# Fitting a minibinder to a hemerythrin-like protein

A phenylalanine lies at the heart of this binding site, its ring set among aliphatic side chains, histidines and charged residues. It belongs to a mostly helical surface of the target, a hemerythrin-like domain-containing protein from Bacillota.

Target sequence: MYCYTHVNQFTCVFNELQLWTHISEDHPNFFKRVAKLSGINLPKPVIDNLTNIHMMFSKLHNDVMYLKRIVNSNPALYARNIANVRRLIDEFILHDKHALSFYPQLLRYGRGNAAWQELVKHIIDEQNFMLELFTNLRQQIR

Starting minibinder, 85 residues: RRRRRRRRRRMHLKIMLHFFRHFAKKNPDNPEFVRLFQAADNNGSLDDAEAMIAAIERTATTPESRSIARILRELLAEAREAERQ

All structures and binding outcomes here are computed predictions, not measurements.

That phenylalanine is the target's F30, and M11, K14, I15 and H18 from the binder's first helix gather around it. The binder's fourth helix runs along target residues A114, A115, S38, L37 and R33. Each round edits the working design, the best so far, and is judged against it.

## Where the binder's helices meet F30, L37 and A114

Round 1 pairs I15E with I71S and is expected to reduce affinity sharply. The binder's I15 rests against target F30, R33 and V34, while I71 covers L37, S38 and A115. With glutamate and serine in their places, the binder cannot be positioned reliably. A charge and a small hydroxyl are probably poor partners for this largely nonpolar surface, though their effects cannot be separated.

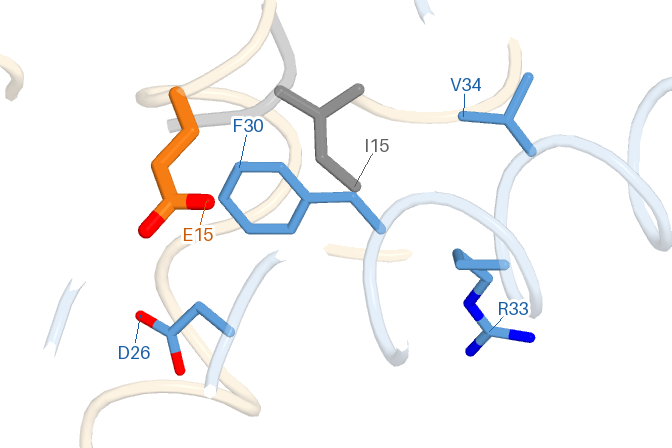
I15E, overlaid on the earlier design's pose, with the old side chain in gray, the new in orange and target D26, F30, R33 and V34 in blue. In every panel, a dashed line is a polar contact in that particular model; the description keeps to bonds found in a majority of the models.

In round 2, E64L brings a large drop in predicted affinity. The original glutamate leans on the target's A114, and the leucine variant has no dependable binding pose. Leucine beside alanine looks chemically reasonable, so that contact does not explain the loss.

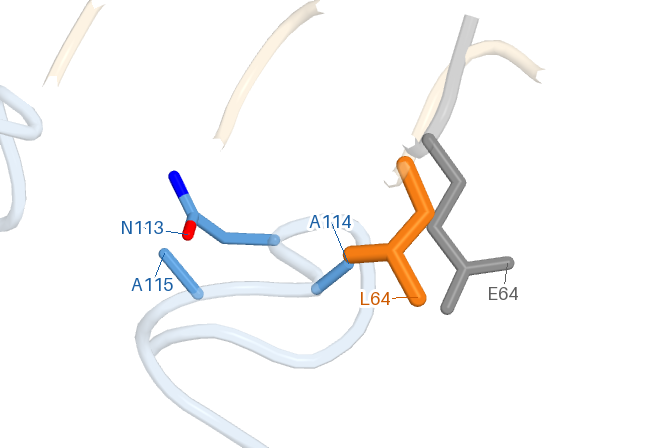
E64L, overlaid on the earlier design's pose, near target N113, A114 and A115.

I15L and S67R, in round 3, are expected to reduce affinity. The first edit shifts a side-chain branch beside target F30 and V34; the second puts a long, charged residue where serine only grazes target N113. Either could disturb the fit, but the variant's placement is too uncertain to tell.

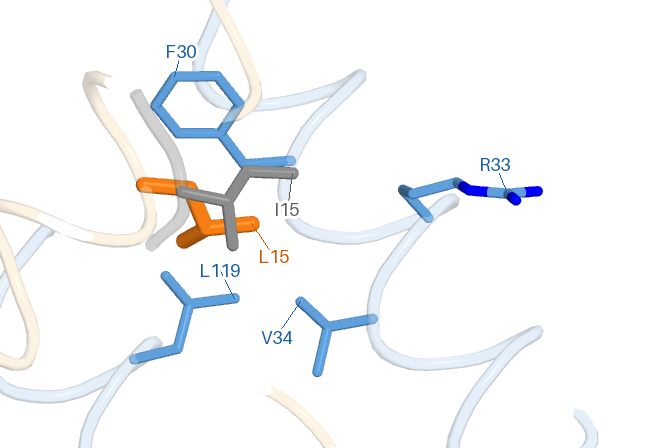
I15L among target F30, R33, V34 and L119.

Round 4 tries I71Y, and predicted affinity falls. Isoleucine fits against target L37, S38 and A115, whereas tyrosine leaves the binder without a clear position. Its ring may be too bulky for the space. The starting sequence remains the working design.

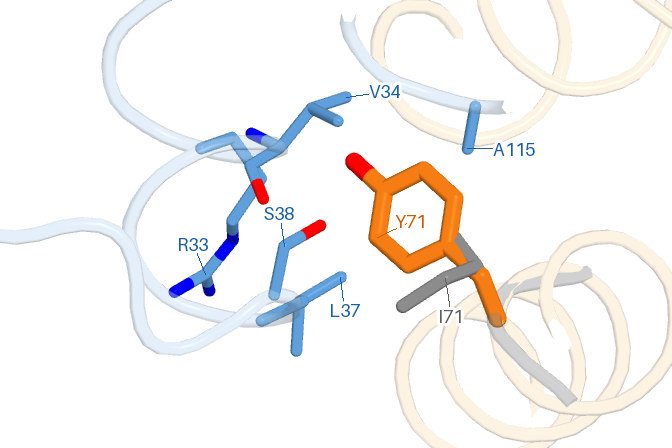
I71Y, overlaid on the earlier design's pose, with target R33, V34, L37, S38 and A115.

## Between the target's F30 and H122

Round 5 makes H18F, which is expected to enhance affinity. Histidine touches target F30 and hydrogen-bonds to H122. Phenylalanine gives up that bond, stays against both rings and also reaches L119 and I123, suggesting that this pocket rewards nonpolar packing more than a polar link. The binder's H22 also gains contact with target H122. F18 joins the working design.

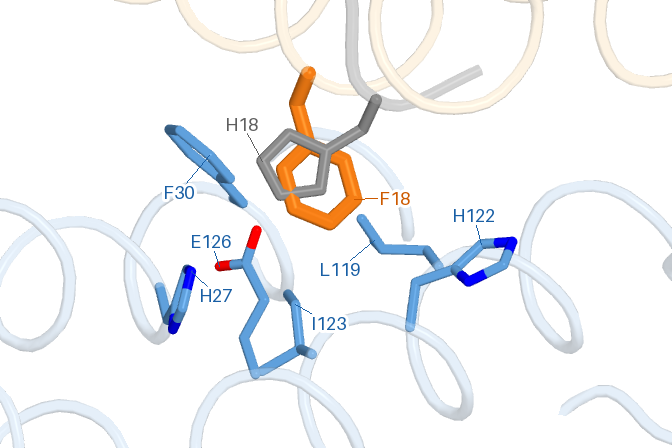
H18F with target H27, F30, L119, H122, I123 and E126.

With L17V in round 6, modelled affinity goes down. Neither side chain makes lasting contact with the target, so the interface offers no explanation. Valine is generally less comfortable in a helix than leucine, but that is only a possible cause. L17 stays.

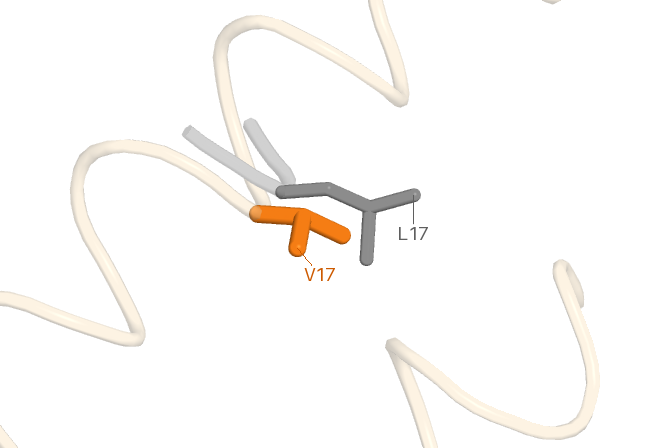
L17V, with no target residue near enough to draw.

## The charged rim: target E118, D26 and R33

Round 7 combines H22R and E64V, leaving expected affinity about the same. Arginine adds a hydrogen bond to target H122, and valine keeps the contact with A114. Elsewhere, the binder's E78 gains target L37, but H12 loses its hydrogen bond to target R33, and I71 slips away from L37 and S38. Gains and losses may cancel, and neither edit is kept.

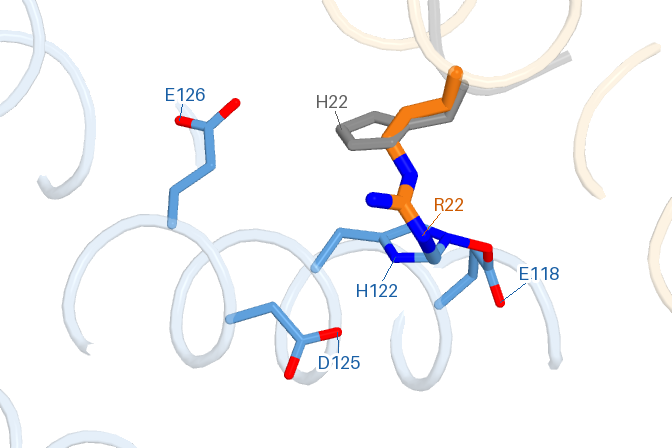
H22R beside target E118, H122, D125 and E126.

For K14W with E78V in round 8, the prediction is a steep loss of affinity. The binder's K14 forms a salt bridge with target D26, hydrogen-bonds to the target's own H22 and lies along F30. Binder E78 pairs with target R33. Neither replacement can form a salt bridge, which may be why no trustworthy pose emerges, although tryptophan's bulk could also matter. Both edits are discarded.

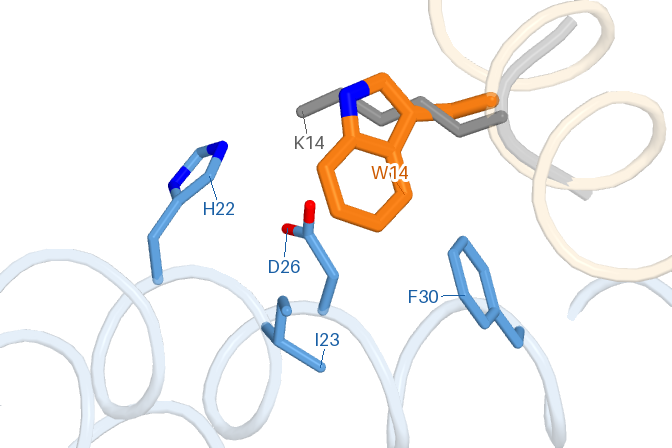
K14W facing the target's H22, I23, D26 and F30.

Round 9, E64V with E74N, is expected to reduce affinity. Binder position 64 still meets target A114, and position 74 only brushes L37 before and after. The hydrogen bond from binder H12 to target R33 disappears, but it also did in round 7 at no net cost. The contacts leave this result unexplained, and the working design stands.

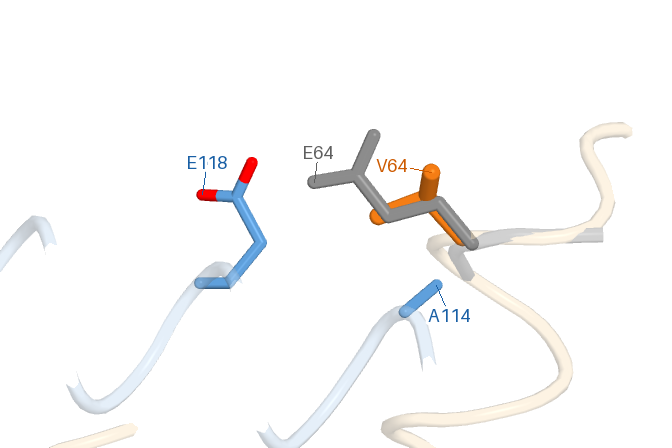
E64V next to target A114 and E118.

Round 10 introduces H22I and I68V, and predicted affinity rises. Isoleucine takes over the histidine's contact with target H122, while the smaller valine keeps A115 and lets go of E118. With no new partners, the benefit may come from a more comfortable nonpolar fit, though neither edit can be credited alone. Both are carried forward.

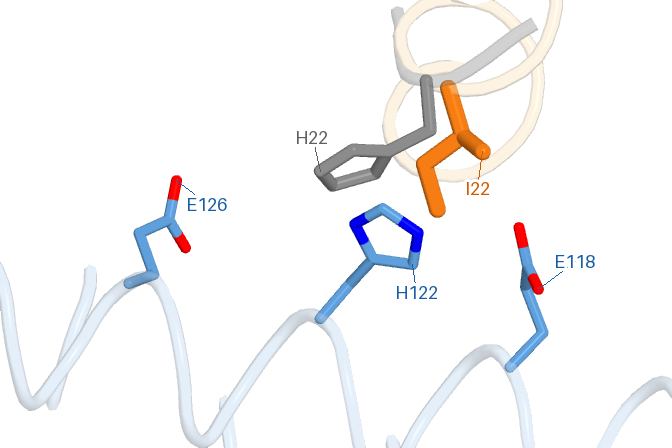
H22I alongside target E118, H122 and E126.

## The nonpolar stretch from target L119 to L37

F18L, in round 11, is expected to make little difference to affinity. Leucine reaches the same target residues as phenylalanine: F30, L119, H122 and I123. Meanwhile, binder M11 trades target N29 for R33, and binder I71 loses A115. The pocket seems to need a sizeable hydrophobic group, aromatic or otherwise. The working design keeps F18.

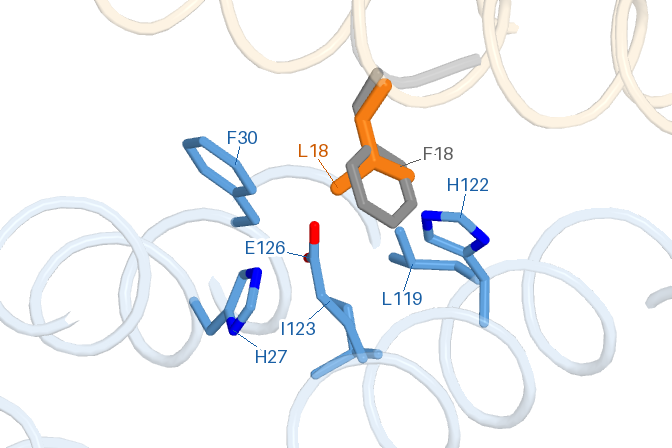
F18L with target H27, F30, L119, H122, I123 and E126.

Round 12 makes L75Y and E78L, which together are expected to reduce affinity greatly. Beforehand, L75 sits against target L37 and E78 forms its salt bridge with R33. Afterwards, the binder's position is unresolved. Crowding by tyrosine, loss of the charge pair or both could be responsible, and the pair is dropped.

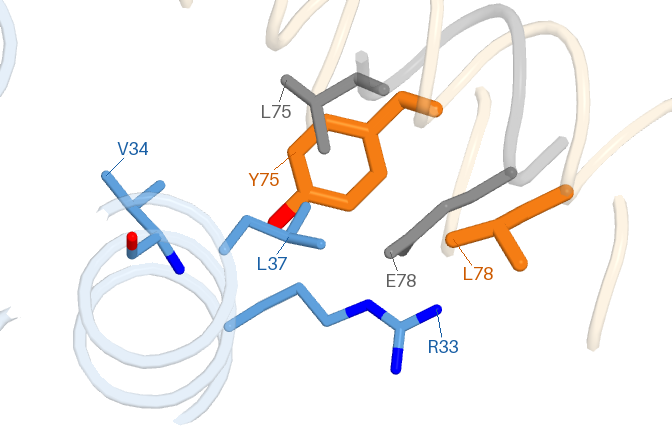
L75Y and E78L near target R33, V34 and L37.

After E74S in round 13, predicted affinity holds roughly steady. Serine settles against target L37, which glutamate only skims, but such a small side chain probably buries little extra surface. E74 remains.

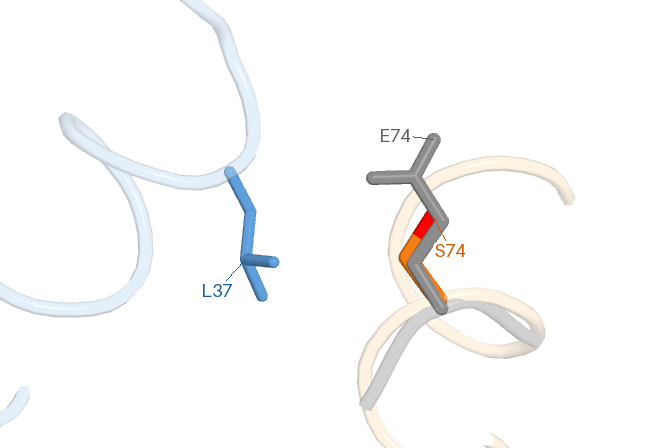
E74S beside target L37.

Round 14 couples H12A with F19L and lowers expected affinity. H12 lies against target R33 and F19 against L119, and neither smaller replacement holds a consistent contact. The fourth helix shifts too: E74 gains target L37, but V68 and I71 lose A115, and I71 also loses S38. Shorter reach is a plausible cause, and neither edit is retained.

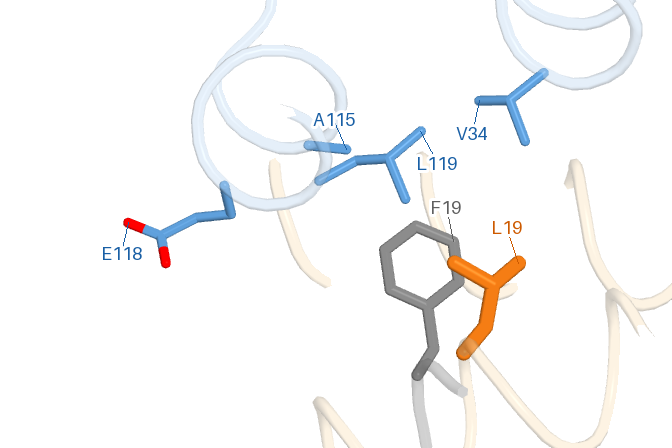
F19L with target V34, A115, E118 and L119.

In round 15, I71L is expected to enhance affinity. Leucine keeps target A115 and exchanges L37 and S38 for V34, which the binder's I15 now touches as well. Since leucine and isoleucine are the same size, the gain probably comes from shape, with the differently placed branch letting both binder helices close around V34. L71 enters the working design.

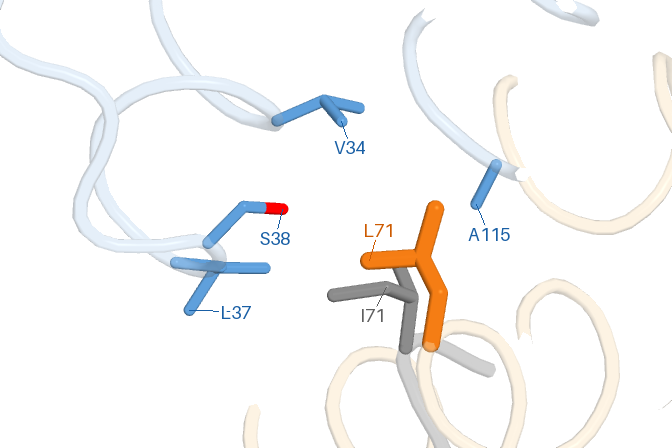
I71L among target V34, L37, S38 and A115.

F19L and E78S make up round 16, and modelled affinity falls a long way. Leucine scarcely reaches target L119, where phenylalanine rests, while serine gives up the R33 salt bridge and most of the contact with L37. Weakening both helices' contacts at once may explain the size of the loss. The working design is unchanged.

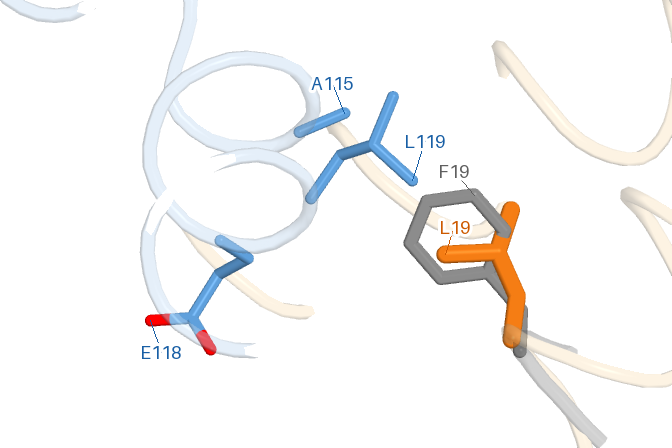
F19L near target A115, E118 and L119.

## The flanks at target R33 and A114

Round 17 brings H12N and E64T, a pair expected to enhance affinity. Asparagine preserves the hydrogen bond to target R33 without histidine's packing. Threonine keeps A114 and adds contact with E118. Removing a negative charge near E118 may help, but cannot be the whole story, since variants with leucine or valine at position 64 showed no gain. Both edits are adopted, their separate contributions unknown.

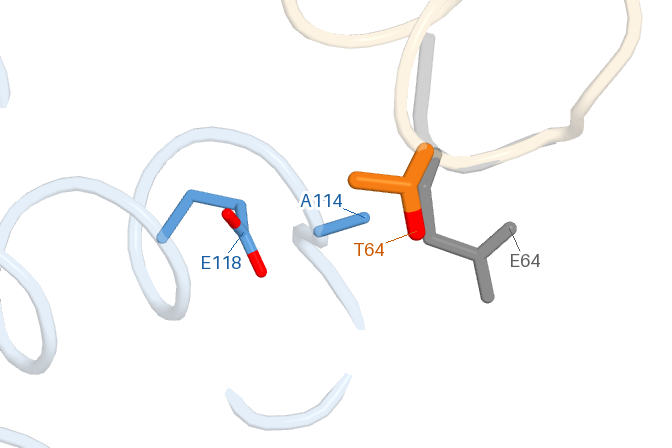
E64T next to target A114 and E118.

Round 18 tests E78S alone, with no appreciable change in predicted affinity. The salt bridge to target R33 goes, leaving a glancing touch on L37. That bridge appears dispensable here, which points toward F19L, or the combination, as the problem in round 16, although the working design has changed since. E78 is kept.

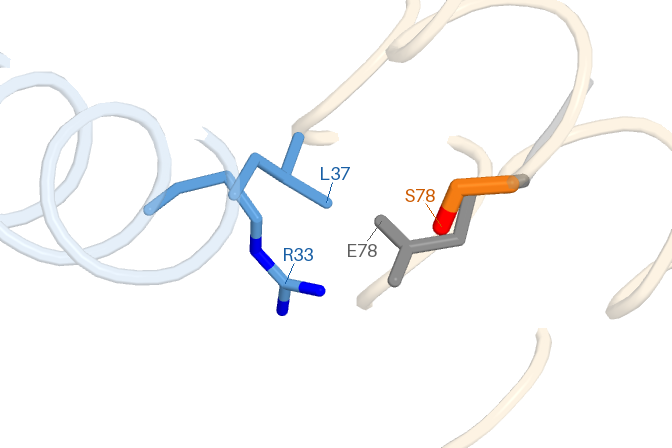
E78S with target R33 and L37.

Round 19 repeats L17V, and expected affinity is essentially unchanged. Position 17 again has no stable target contact with either residue. The penalty in round 6 therefore seems to depend on the surrounding design, and is unlikely to be a fixed cost of valine. The edit is not taken up.

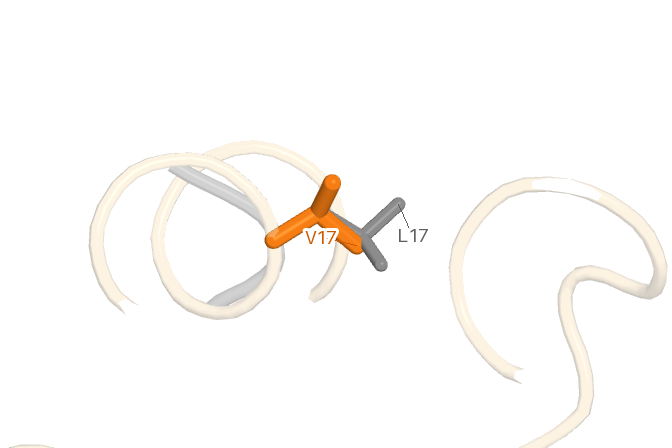
L17V, shown without target residues because none lies close enough.

## What this target wants from a binder

The best design is the one from round 17, carrying H12N, H18F, H22I, E64T, I68V and I71L. Its interface is modelled with confidence, and its predicted affinity is far above that of the start.

Final sequence: RRRRRRRRRRMNLKIMLFFFRIFAKKNPDNPEFVRLFQAADNNGSLDDAEAMIAAIERTATTPTSRSVARLLRELLAEAREAERQ

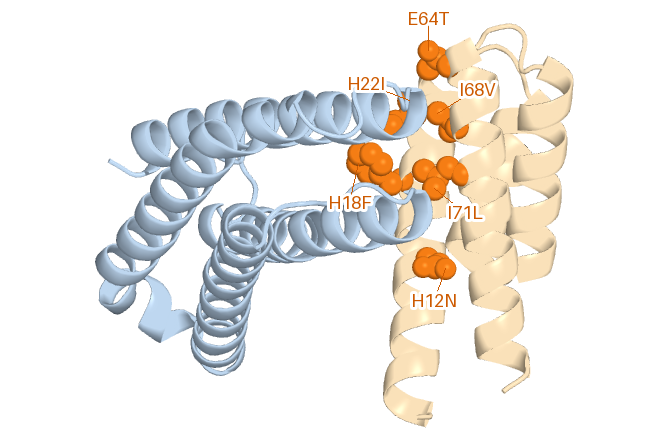
The whole final complex, with the target in pale blue, the binder in pale orange and side chains that differ from the start as orange spheres.

The predictions favor a hydrophobic center on the binder's first helix. Position 18 suits phenylalanine or leucine in the pocket formed by target F30, L119, H122 and I123. Around it, binder M11 and I15 cover F30, F19 reaches L119, and I22 rests on H122. I15 and F19 look worth preserving, although the variants that lost them all carried a second edit.

On the fourth helix, they favor modestly sized aliphatic side chains. The clearest case is leucine at 71, against target V34 and A115, flanked by binder V68 on A115 and L75 on L37.

At the rim, the favored design is polar. Binder K14 pairs with the target's D26 and H22, N12 hydrogen-bonds to target R33, and T64 meets target A114 and E118, with binder K26 supplying a salt bridge to E118. Positions 74 and 78 each tolerate serine.

The predictions argue against tyrosine at 71 and, at least in the starting design, leucine at 64. Paired edits add less certain warnings against polar residues at 15 and 71, bulky rings at 14 or 75, and a shorter side chain at 19.